# A Nanobody Interface on a HalOD1 Output Domain

## The surface covered by the binder

The target surface considered here combined two kinds of terrain. Helices supplied a largely apolar face, and beside them ran a strand whose backbone was free to pair with a binder, flanked by charged residues. The target was the HalOD1 output domain-containing protein of *Natronomonas salina*, possibly only one domain of it, and the binder was a nanobody of 125 residues. Nothing was measured at the bench: the structures and the effects on binding were all computational predictions.

Target sequence: MGSETLQEHGSTESVVVTILSEIAQREGDPPEELSPPLYDVIDPDVLETLFSNPSYSASRDTITLEFTYLDYRIAVRGPDDIEISAV

Starting nanobody sequence: QVQLVESGGGLVQAGGSLRLSCAASGRTSSIDAMGWFRQAPGKEREFVAAINLNKPTIYYADSVKGRFTISRDNAKNTVYLQMNSLKPEDTAVYYCAALLNRGLLVVEPSGYDYWGQGTQVTVSS

Backbone model:
């Protein structure tokens, strides 16, 4: 299974998948090799509930979630609004 | 049991700054997150900002992002809300809240176990 197949599947609107893919790309590693894991800094279910659940997101004011992971500052406002910058 | 006391509210002109403090006492080691909410007259209590105390995670309502900064001082069990570039629409009673249960959404007021008395912030145009 090549990386191109994974890239096609990575077009889904999951916030967690998007963050991991973007960080992995910047690190030059596959997402599954990132260490420490993302759950050390944020509960992935919180990310999915706040930003990847359209029914929940549509009923609320926009929220920005900020955290630091692998020396990147990550700010999330939605599945299509993720800012990642080097610390 | 946890008790929360807010301070730092007041009257300020638009464009000005205020710093709110929330001092927690009691069984503070059980607190998982602390947050700030606000309520203007005739409106529902709305989320402003929150900080997880056990993970490096901060949440902001979009309306305050870039203007407000939440921070903490674990030595005093105190959480702060630095409010810059204040606008008349920021006028409200600001409440501090503490959440004990891991895994709950810190942006939901219904998830918080303890609440402070509130401090009035009034921003004049």
């Amino acid at each position: 299974m090549g990386s191109e197949t994974l890239q096609e599947h990575g077009s889904t609107e999951s916030v967690v998948v998007t963050i991991l893919s973007e960080i992995a790309q910047r690190e030059g590693d596959p997402p599954e090799e990132l260490s420490p894991p993302l759950y050390d800094v944020i509960d992935p279910d919180v990310l999915e509930t706040l930003f990847s659940n359209p029914s929940y997101s549509a009923s609320r004011d926009t929220i920005t979630l900020e955290f630091t992971y692998l020396d990147y500052r990550i700010a999330v406002r939605g599945p299509d609004d993720i800012e990642i910058s080097a610390v | 049991q946890v008790q929360l006391v807010e301070s730092g509210g007041g009257l300020v002109q638009a464009g000005g700054s205020l710093r709110l403090s929330c001092a927690a006492s009691g069984r503070t080691s059980s607190i998982d997150a602390m947050g700030w909410f606000r309520q203007a007259p005739g409106k529902e209590r709305e989320f402003v900002a929150a900080i997880n105390l056990n993970k490096p995670t901060i949440y902001y309502a979009d309306s305050v992002k870039g203007r407000f900064t939440i921070s903490r001082d674990n030595a005093k069990n105190t959480v702060y809300l630095q409010m810059n570039s204040l606008k008349p629409e920021d006028t409200a009673v600001y409440y501090c809240a503490a959440l004990l249960n891991r895994g709950l959404l810190v942006v939901e007021p219904s998830g918080y176990d303890y609440w402070g008395q509130g401090t009035q912030v009034t921003v004049s145009s």

Residues were numbered sequentially along each chain, not by an antibody scheme. In the starting model, the binder's CDR2 and the framework just after it lay along the target strand. Binder Ile58, Tyr60 and Asp62 formed backbone-to-backbone hydrogen bonds with target Glu66, Thr64 and Thr62. Binder Asp62 also formed a salt bridge with target Arg77, and binder Lys65 another with target Glu66. Binder Tyr59 reached the apolar helical face, which CDR3 covered from the other side through Leu105. Nearby, binder Glu108 met target Tyr56 and Arg60. One feature looked unhelpful: binder Glu46 sat close to target Asp61, which carries the same charge.

## CDR2 along the strand and CDR3 at Arg60

The first design joined Thr57Ser + Tyr59Arg, both in CDR2. Thr57 had rested against target Leu65, and Tyr59 against target Val46, Leu50 and Leu65. In terms of binding the target, the pair presumably made the binder far inferior to the best design so far, which was still the starting nanobody. Neither new residue could be placed with confidence. A likely reason is that arginine brought a positive charge to an apolar site, though the pair did not show how much each edit mattered.

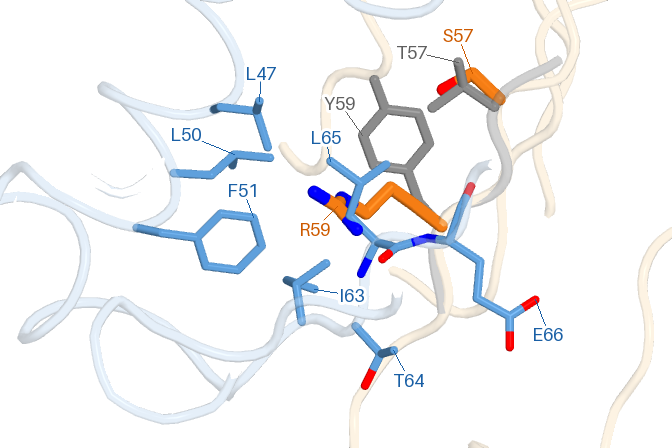
Close-up of Tyr59Arg and Thr57Ser laid onto the earlier design's pose, with old side chains in gray, new ones in orange and target residues, including Leu50, Ile63 and Leu65, in blue. These views use one predicted model apiece and draw its polar contacts as dashes; the text goes by what most predictions agree on, which may be fewer bonds.

The next design, again built on the starting nanobody, combined Ile58Asn + Glu108Tyr. Ile58 had paired with target Glu66 through its backbone, while Glu108 had formed a hydrogen bond with target Tyr56, packed against it and made a salt bridge with target Arg60. Against the target, the double variant was predicted to perform much worse than the best design so far. The model gave no dependable position for either residue. Tyrosine has no negative charge to offer Arg60, which may have contributed, but the share of each edit stayed unknown.

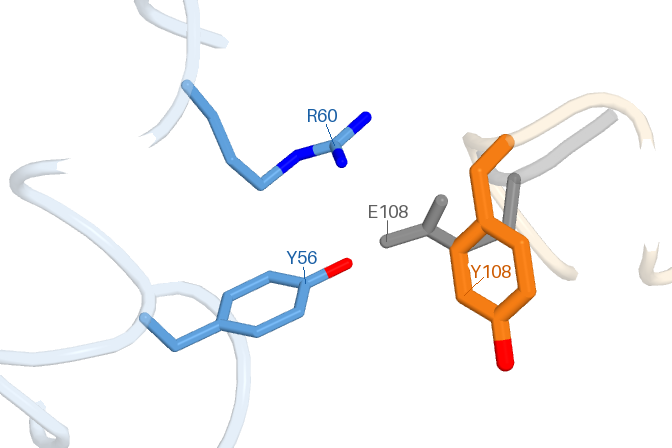
Close-up of Glu108Tyr laid onto the earlier design's pose, with target residues Tyr56 and Arg60.

Glu108Trp then changed the CDR3 position alone, putting the same contacts with target Tyr56 and Arg60 at stake. Were the binder to carry Glu108Trp, its affinity for the target was predicted to fall sharply. No reliable arrangement emerged for the tryptophan. Its large ring could in principle have suited Tyr56, but it could not replace the charge that had faced Arg60, and this is the simplest explanation for the loss.

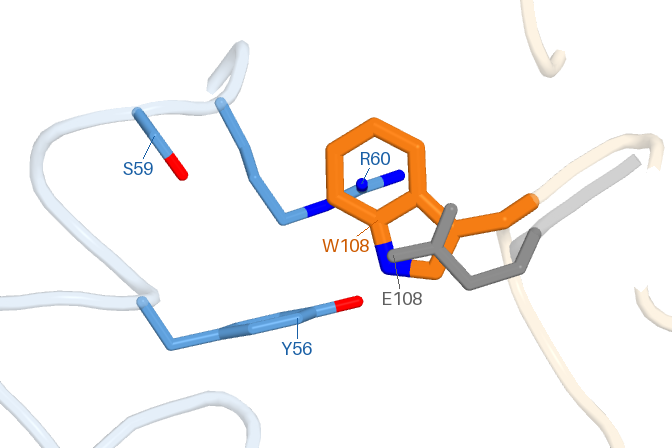
Close-up of Glu108Trp laid onto the earlier design's pose, with target residues Tyr56, Ser59 and Arg60.

Thr57Leu returned to CDR2, where threonine had made a modest contact with target Leu65. The predicted effect of Thr57Leu on binding was strongly unfavorable. Its contacts could not be assigned with any certainty. Leucine is apolar, as is its neighbor Leu65, so polarity alone does not account for the result; its greater bulk may have been hard to accommodate.

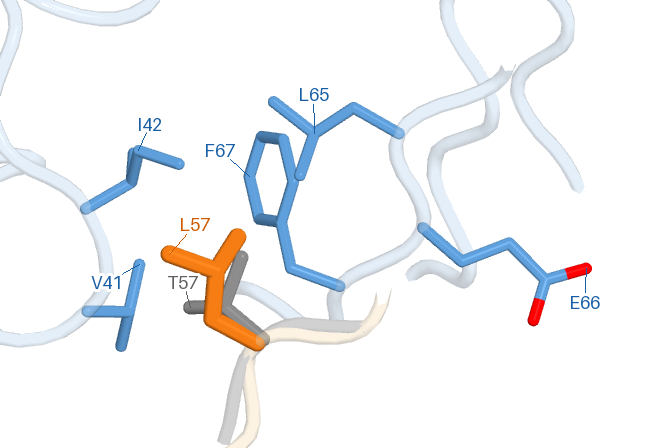
Close-up of Thr57Leu laid onto the earlier design's pose, with target residues Val41, Ile42, Leu65, Glu66 and Phe67.

Ile58His + Glu108Ile again altered the strand-pairing position together with the acidic one. The original residues had supplied the backbone bond to target Glu66 and the contacts with target Tyr56 and Arg60. Should both edits be made, recognition of the target was expected to deteriorate badly. The modelled interface was too uncertain to read at either position. Isoleucine cannot form a salt bridge with Arg60, a plausible part of the cause, while the effect of histidine could not be separated from it.

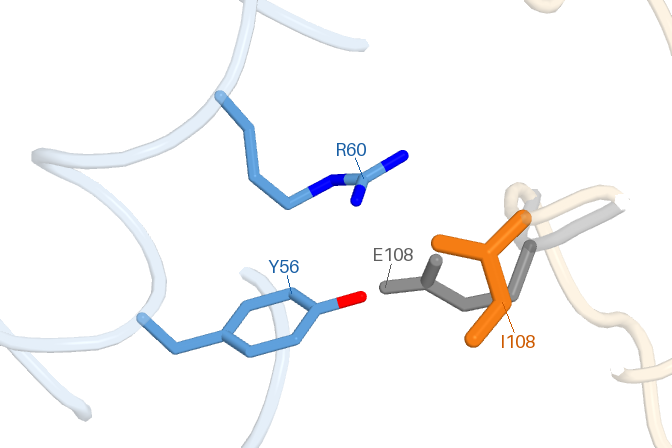
Close-up of Glu108Ile laid onto the earlier design's pose, with target residues Tyr56 and Arg60.

## CDR2 between the strand and the helices

Tyr59Ile was made alone, at the tyrosine that had covered target Val46, Leu50 and Leu65. The variant was flagged as probably looser than the best design so far, by a clear margin. The position of the isoleucine remained unresolved. It kept an apolar character but gave up size and the aromatic ring, so it probably covered less of this surface.

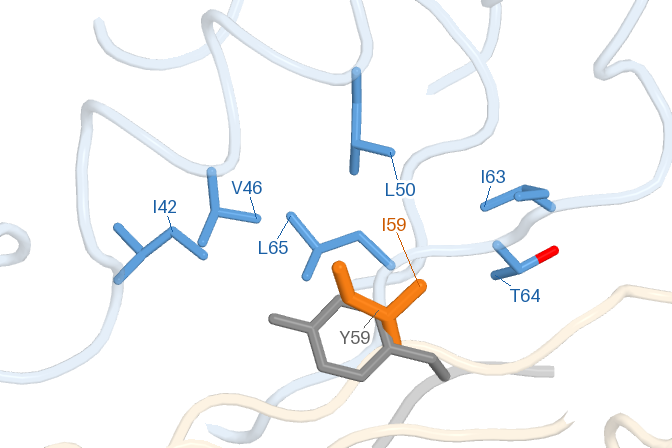
Close-up of Tyr59Ile, with target residues Ile42, Val46, Leu50, Ile63, Thr64 and Leu65.

Thr57Val exchanged a small polar residue, in contact with target Leu65, for an apolar one of nearly the same size. In terms of binding the target, Thr57Val presumably made the binder superior to the best design so far. Val57 kept the contact with target Leu65 and added one with target Ile42. Losing the hydroxyl without adding the bulk of leucine probably suited these apolar neighbors. Thr57Val was carried forward, and the designs that followed contained it.

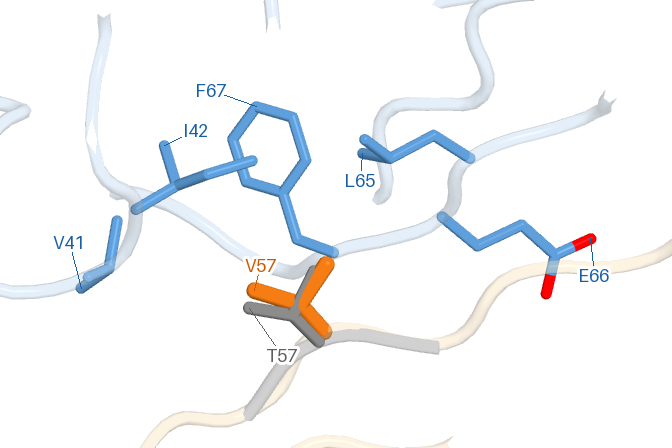
Close-up of Thr57Val, with target residues Val41, Ile42, Leu65, Glu66 and Phe67.

Lys55Asp replaced a lysine whose side chain had formed a hydrogen bond with the backbone of target Tyr39 and had also packed against target Val41. Against the target, the variant was predicted to perform about on par with the best design so far, and it was not adopted. Asp55 made only marginal contact with target Asp40 and Val41. The lysine contacts therefore seemed to contribute little overall, although the model did not show what offset their loss.

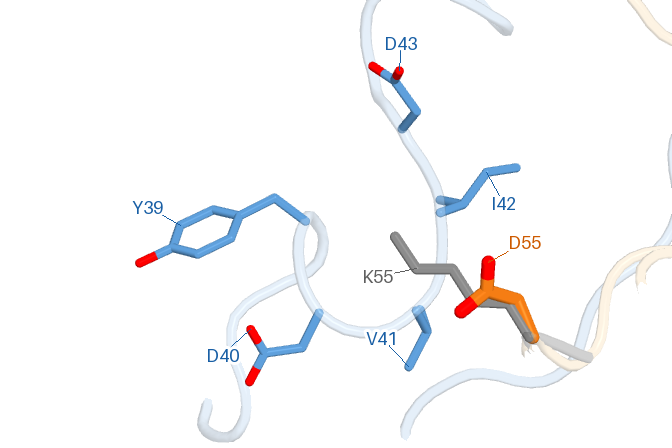
Close-up of Lys55Asp, with target residues Tyr39, Asp40, Val41, Ile42 and Asp43.

## From CDR2 across to the CDR3 loop

Tyr59Leu + Val107Trp changed both loops at once. Tyr59 had touched target Val46, Leu50 and Leu65, and Val107 had rested against target Arg60 and Ile63. Were the binder to carry both edits, its affinity for the target was predicted to fall steeply. Leu59 met target Ile63 and Leu65 but no longer Val46 or Leu50. Trp107 gained contacts with target Leu50 and Tyr56 and a hydrogen bond with target Ser59, and kept Ile63. Elsewhere, Lys55 lost its bond to the backbone of Tyr39, and Tyr60 its contact with Glu66. The smaller, non-aromatic Leu59 may have covered the helical face poorly, but the two edits could not be judged separately.

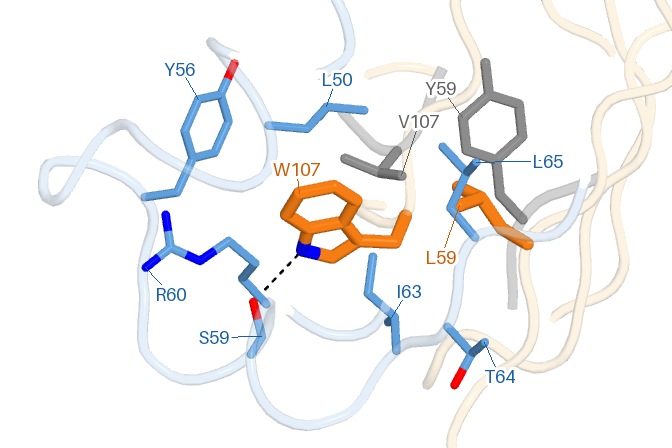
Close-up of Val107Trp and Tyr59Leu, with target residues Leu50, Tyr56, Ser59, Arg60, Ile63, Thr64 and Leu65.

Leu105Asp placed an acid where leucine had packed against target Val46, Thr49, Leu50 and Tyr56. The predicted effect on binding was close to null, and the best design so far kept its leucine. Asp105 only grazed target Thr49 and Tyr56, and the hydrogen bond between binder Glu108 and target Tyr56 disappeared. Binder Glu46 also no longer sat close to target Asp61, which may have eased a repulsion. Even so, the contacts did not fully explain why so much apolar packing could be given up at so little cost.

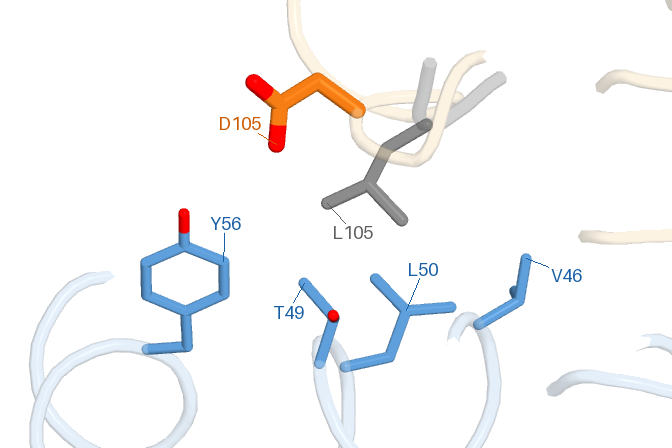
Close-up of Leu105Asp, with target residues Val46, Thr49, Leu50 and Tyr56.

Lys55Pro + Arg102Pro joined a CDR2 edit to one in CDR3. Lys55 had its side-chain bond to the backbone of target Tyr39 and its contact with target Val41, whereas Arg102 had no lasting contact with the target. Should both edits be made, recognition of the target was predicted to improve. Pro55 lost the hydrogen bond but still packed against Val41, Pro102 remained without a steady contact, and binder Tyr59 gained one with target Ile63. An apolar residue probably suited Val41, but the benefit could not be divided between the prolines. Both were carried forward alongside Val57.

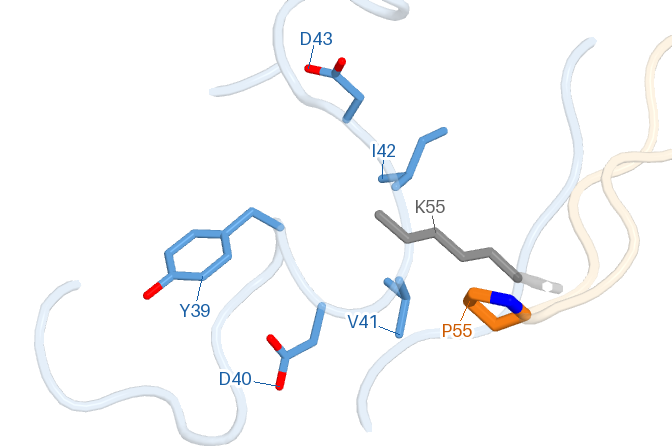
Close-up of Lys55Pro, with target residues Tyr39, Asp40, Val41, Ile42 and Asp43.

## Tyr59 beside Leu50, Ile63 and Leu65

Tyr59Gly removed the entire side chain that now touched target Leu50, Ile63 and Leu65. The variant was flagged as probably far looser than the best design so far. The region around Gly59 was not modelled with confidence. Glycine has no side chain with which to cover these apolar residues, which is probably reason enough.

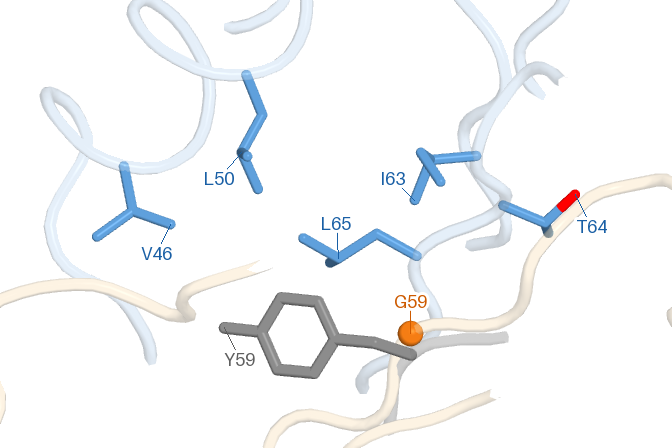
Close-up of Tyr59Gly, with target residues Val46, Leu50, Ile63, Thr64 and Leu65.

Tyr59Asn put a short polar side chain against the same three target residues. In terms of binding the target, it presumably made the binder far inferior to the best design so far. Here too, the contacts of the new residue could not be settled. Asparagine is smaller than tyrosine and has a polar amide, a poor match for an apolar surface.

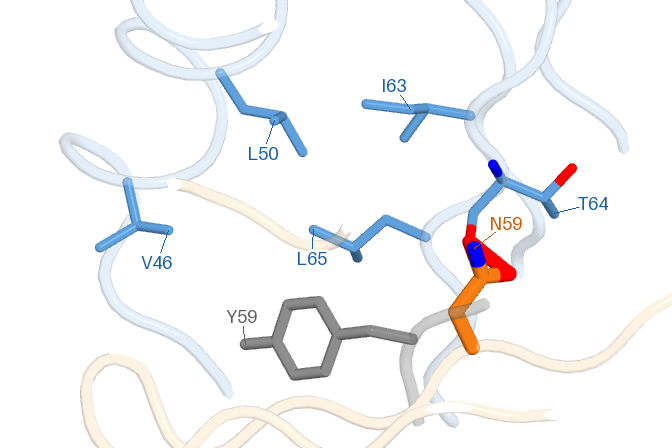
Close-up of Tyr59Asn, with target residues Val46, Leu50, Ile63, Thr64 and Leu65.

Tyr59Met offered a long, flexible and apolar side chain in place of the ring. Against the target, the variant was predicted to perform much worse than the best design so far. Met59 kept its contacts with target Ile63 and Leu65 but lost Leu50, and binder Leu105 lost target Tyr56. Binder Ser63 gained hydrogen bonds with target Asp61, while binder Asp62 moved close to that same acid in place of Glu46. Apolar character alone was apparently not enough; the missing aromatic ring is a likely cause.

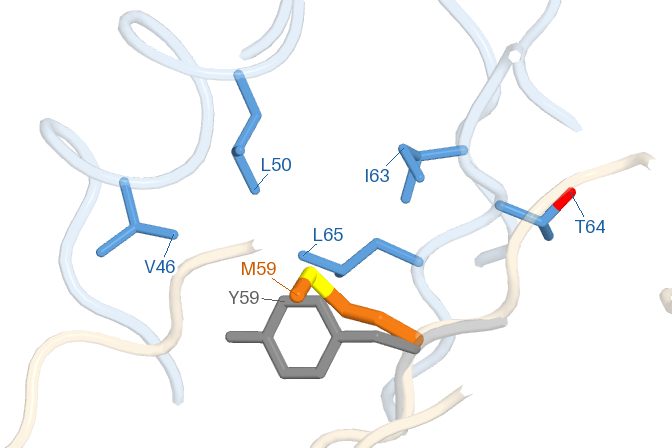
Close-up of Tyr59Met, with target residues Val46, Leu50, Ile63, Thr64 and Leu65.

## CDR3 by the helices and CDR2 by the strand

Leu105Lys + Glu108Gln changed two CDR3 residues. Leu105 had packed against target Val46, Thr49, Leu50 and Tyr56, and Glu108 had bonded to and packed against Tyr56 while forming its salt bridge with target Arg60. Were the binder to carry both edits, its affinity for the target was predicted to drop sharply. Lys105 held no steady contact and Gln108 only brushed Tyr56, although neighboring binder Leu104 picked up target Val46 and Thr49. Neutral glutamine could not maintain the salt bridge, a probable factor, but the contribution of Lys105 was not isolated.

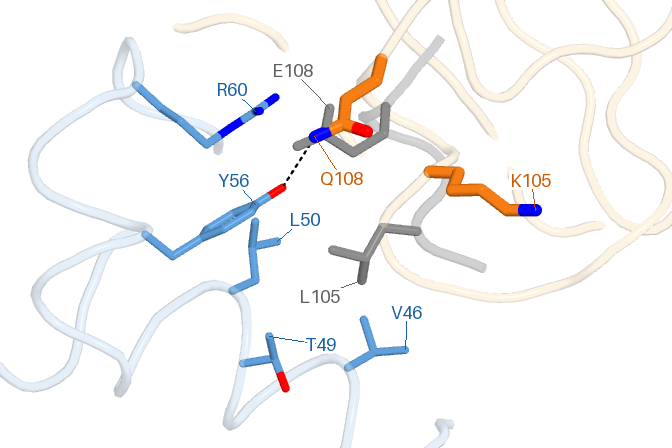
Close-up of Leu105Lys and Glu108Gln, with target residues Val46, Thr49, Leu50, Tyr56 and Arg60.

Ile58Trp enlarged the side chain at a position whose recorded contact was the backbone pairing with target Glu66. The predicted effect on binding was favorable. Trp58 preserved that pairing and packed against target Glu66 and Phe67, while binder Tyr59 lost Ile63 and binder Leu105 lost Leu50. The broad aromatic surface beside Phe67 probably outweighed those losses. Ile58Trp was carried forward with Val57, Pro55 and Pro102.

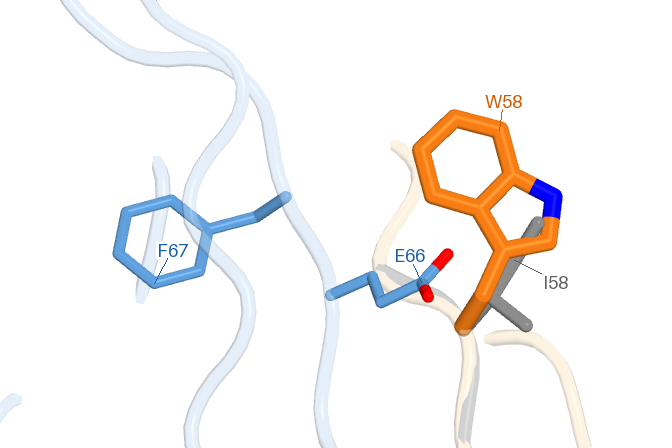
Close-up of Ile58Trp, with target residues Glu66 and Phe67.

Tyr59Arg was then made alone on this updated design, in which Tyr59 touched target Leu50 and Leu65. Should the edit be made, recognition of the target was expected to deteriorate badly. The arginine found no trustworthy placement. A positive charge in apolar surroundings again offers the simplest reason, this time without a second edit to confuse the reading.

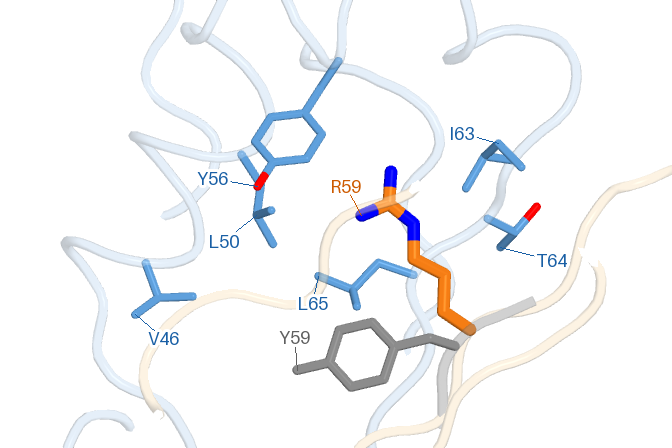
Close-up of Tyr59Arg, with target residues Val46, Leu50, Tyr56, Ile63, Thr64 and Leu65.

## The final design

The best design overall carried Lys55Pro, Thr57Val, Ile58Trp and Arg102Pro. It was predicted to bind far better than the starting nanobody, and its interface was modelled with confidence. Val57 now touched target Ile42, Leu65 and Phe67, and Trp58 covered Glu66 and Phe67. The backbone pairing along the strand and the salt bridges to Arg60, Glu66 and Arg77 were all present.

Final nanobody sequence: QVQLVESGGGLVQAGGSLRLSCAASGRTSSIDAMGWFRQAPGKEREFVAAINLNPPVWYYADSVKGRFTISRDNAKNTVYLQMNSLKPEDTAVYYCAALLNPGLLVVEPSGYDYWGQGTQVTVSS

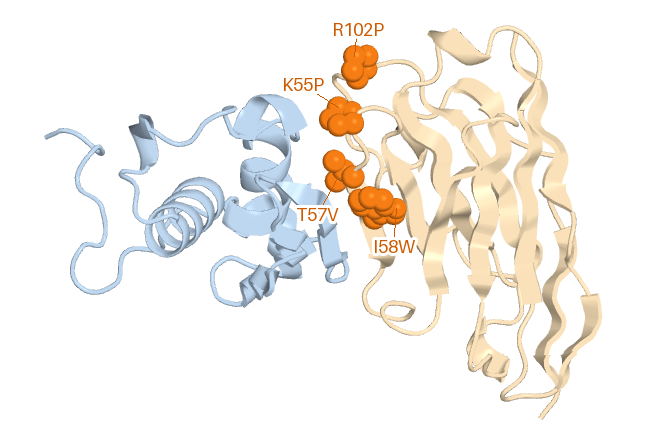
The whole final complex, with the target in pale blue, the binder in pale orange and the side chains that differ from the start shown as orange spheres.

## What this target wants from a binder

The predictions favored a CDR2 that paired with the target strand and presented side chains matched closely in size and polarity. Position 59 was the most demanding. Tyrosine, set against Leu50 and Leu65, was preferred to isoleucine, glycine, asparagine, methionine and arginine, each tested alone. Leucine also failed there, but only in company with Trp107. Neither apolar character nor length was a sufficient substitute for the tyrosine.

Position 57 favored a compact apolar residue: valine was predicted to help, and the bulkier leucine to harm. Position 58 favored tryptophan, which added aromatic contact beside Phe67 while keeping the backbone bond to Glu66. Asparagine and histidine appeared there only alongside changes at position 108, so their own effects remain open.

In CDR3, position 108 favored glutamate facing Arg60 and Tyr56. Tryptophan alone was predicted to be much worse, and the other replacements, all uncharged, failed in combination with further edits. Position 105 seemed more forgiving, since aspartate cost little, though lysine there was tested only together with Gln108. Position 55 tolerated aspartate, and proline served well there in combination with Pro102.

The framework contacts of Tyr60, Asp62 and Lys65 with the strand and its charged neighbors were never edited, so keeping them is a precaution, not a tested rule. The predictions advise against placing charge or a small side chain at position 59, excess bulk at position 57, or an uncharged residue opposite Arg60. The closeness of binder Glu46 to target Asp61 persisted in the final model and remains an untested opportunity.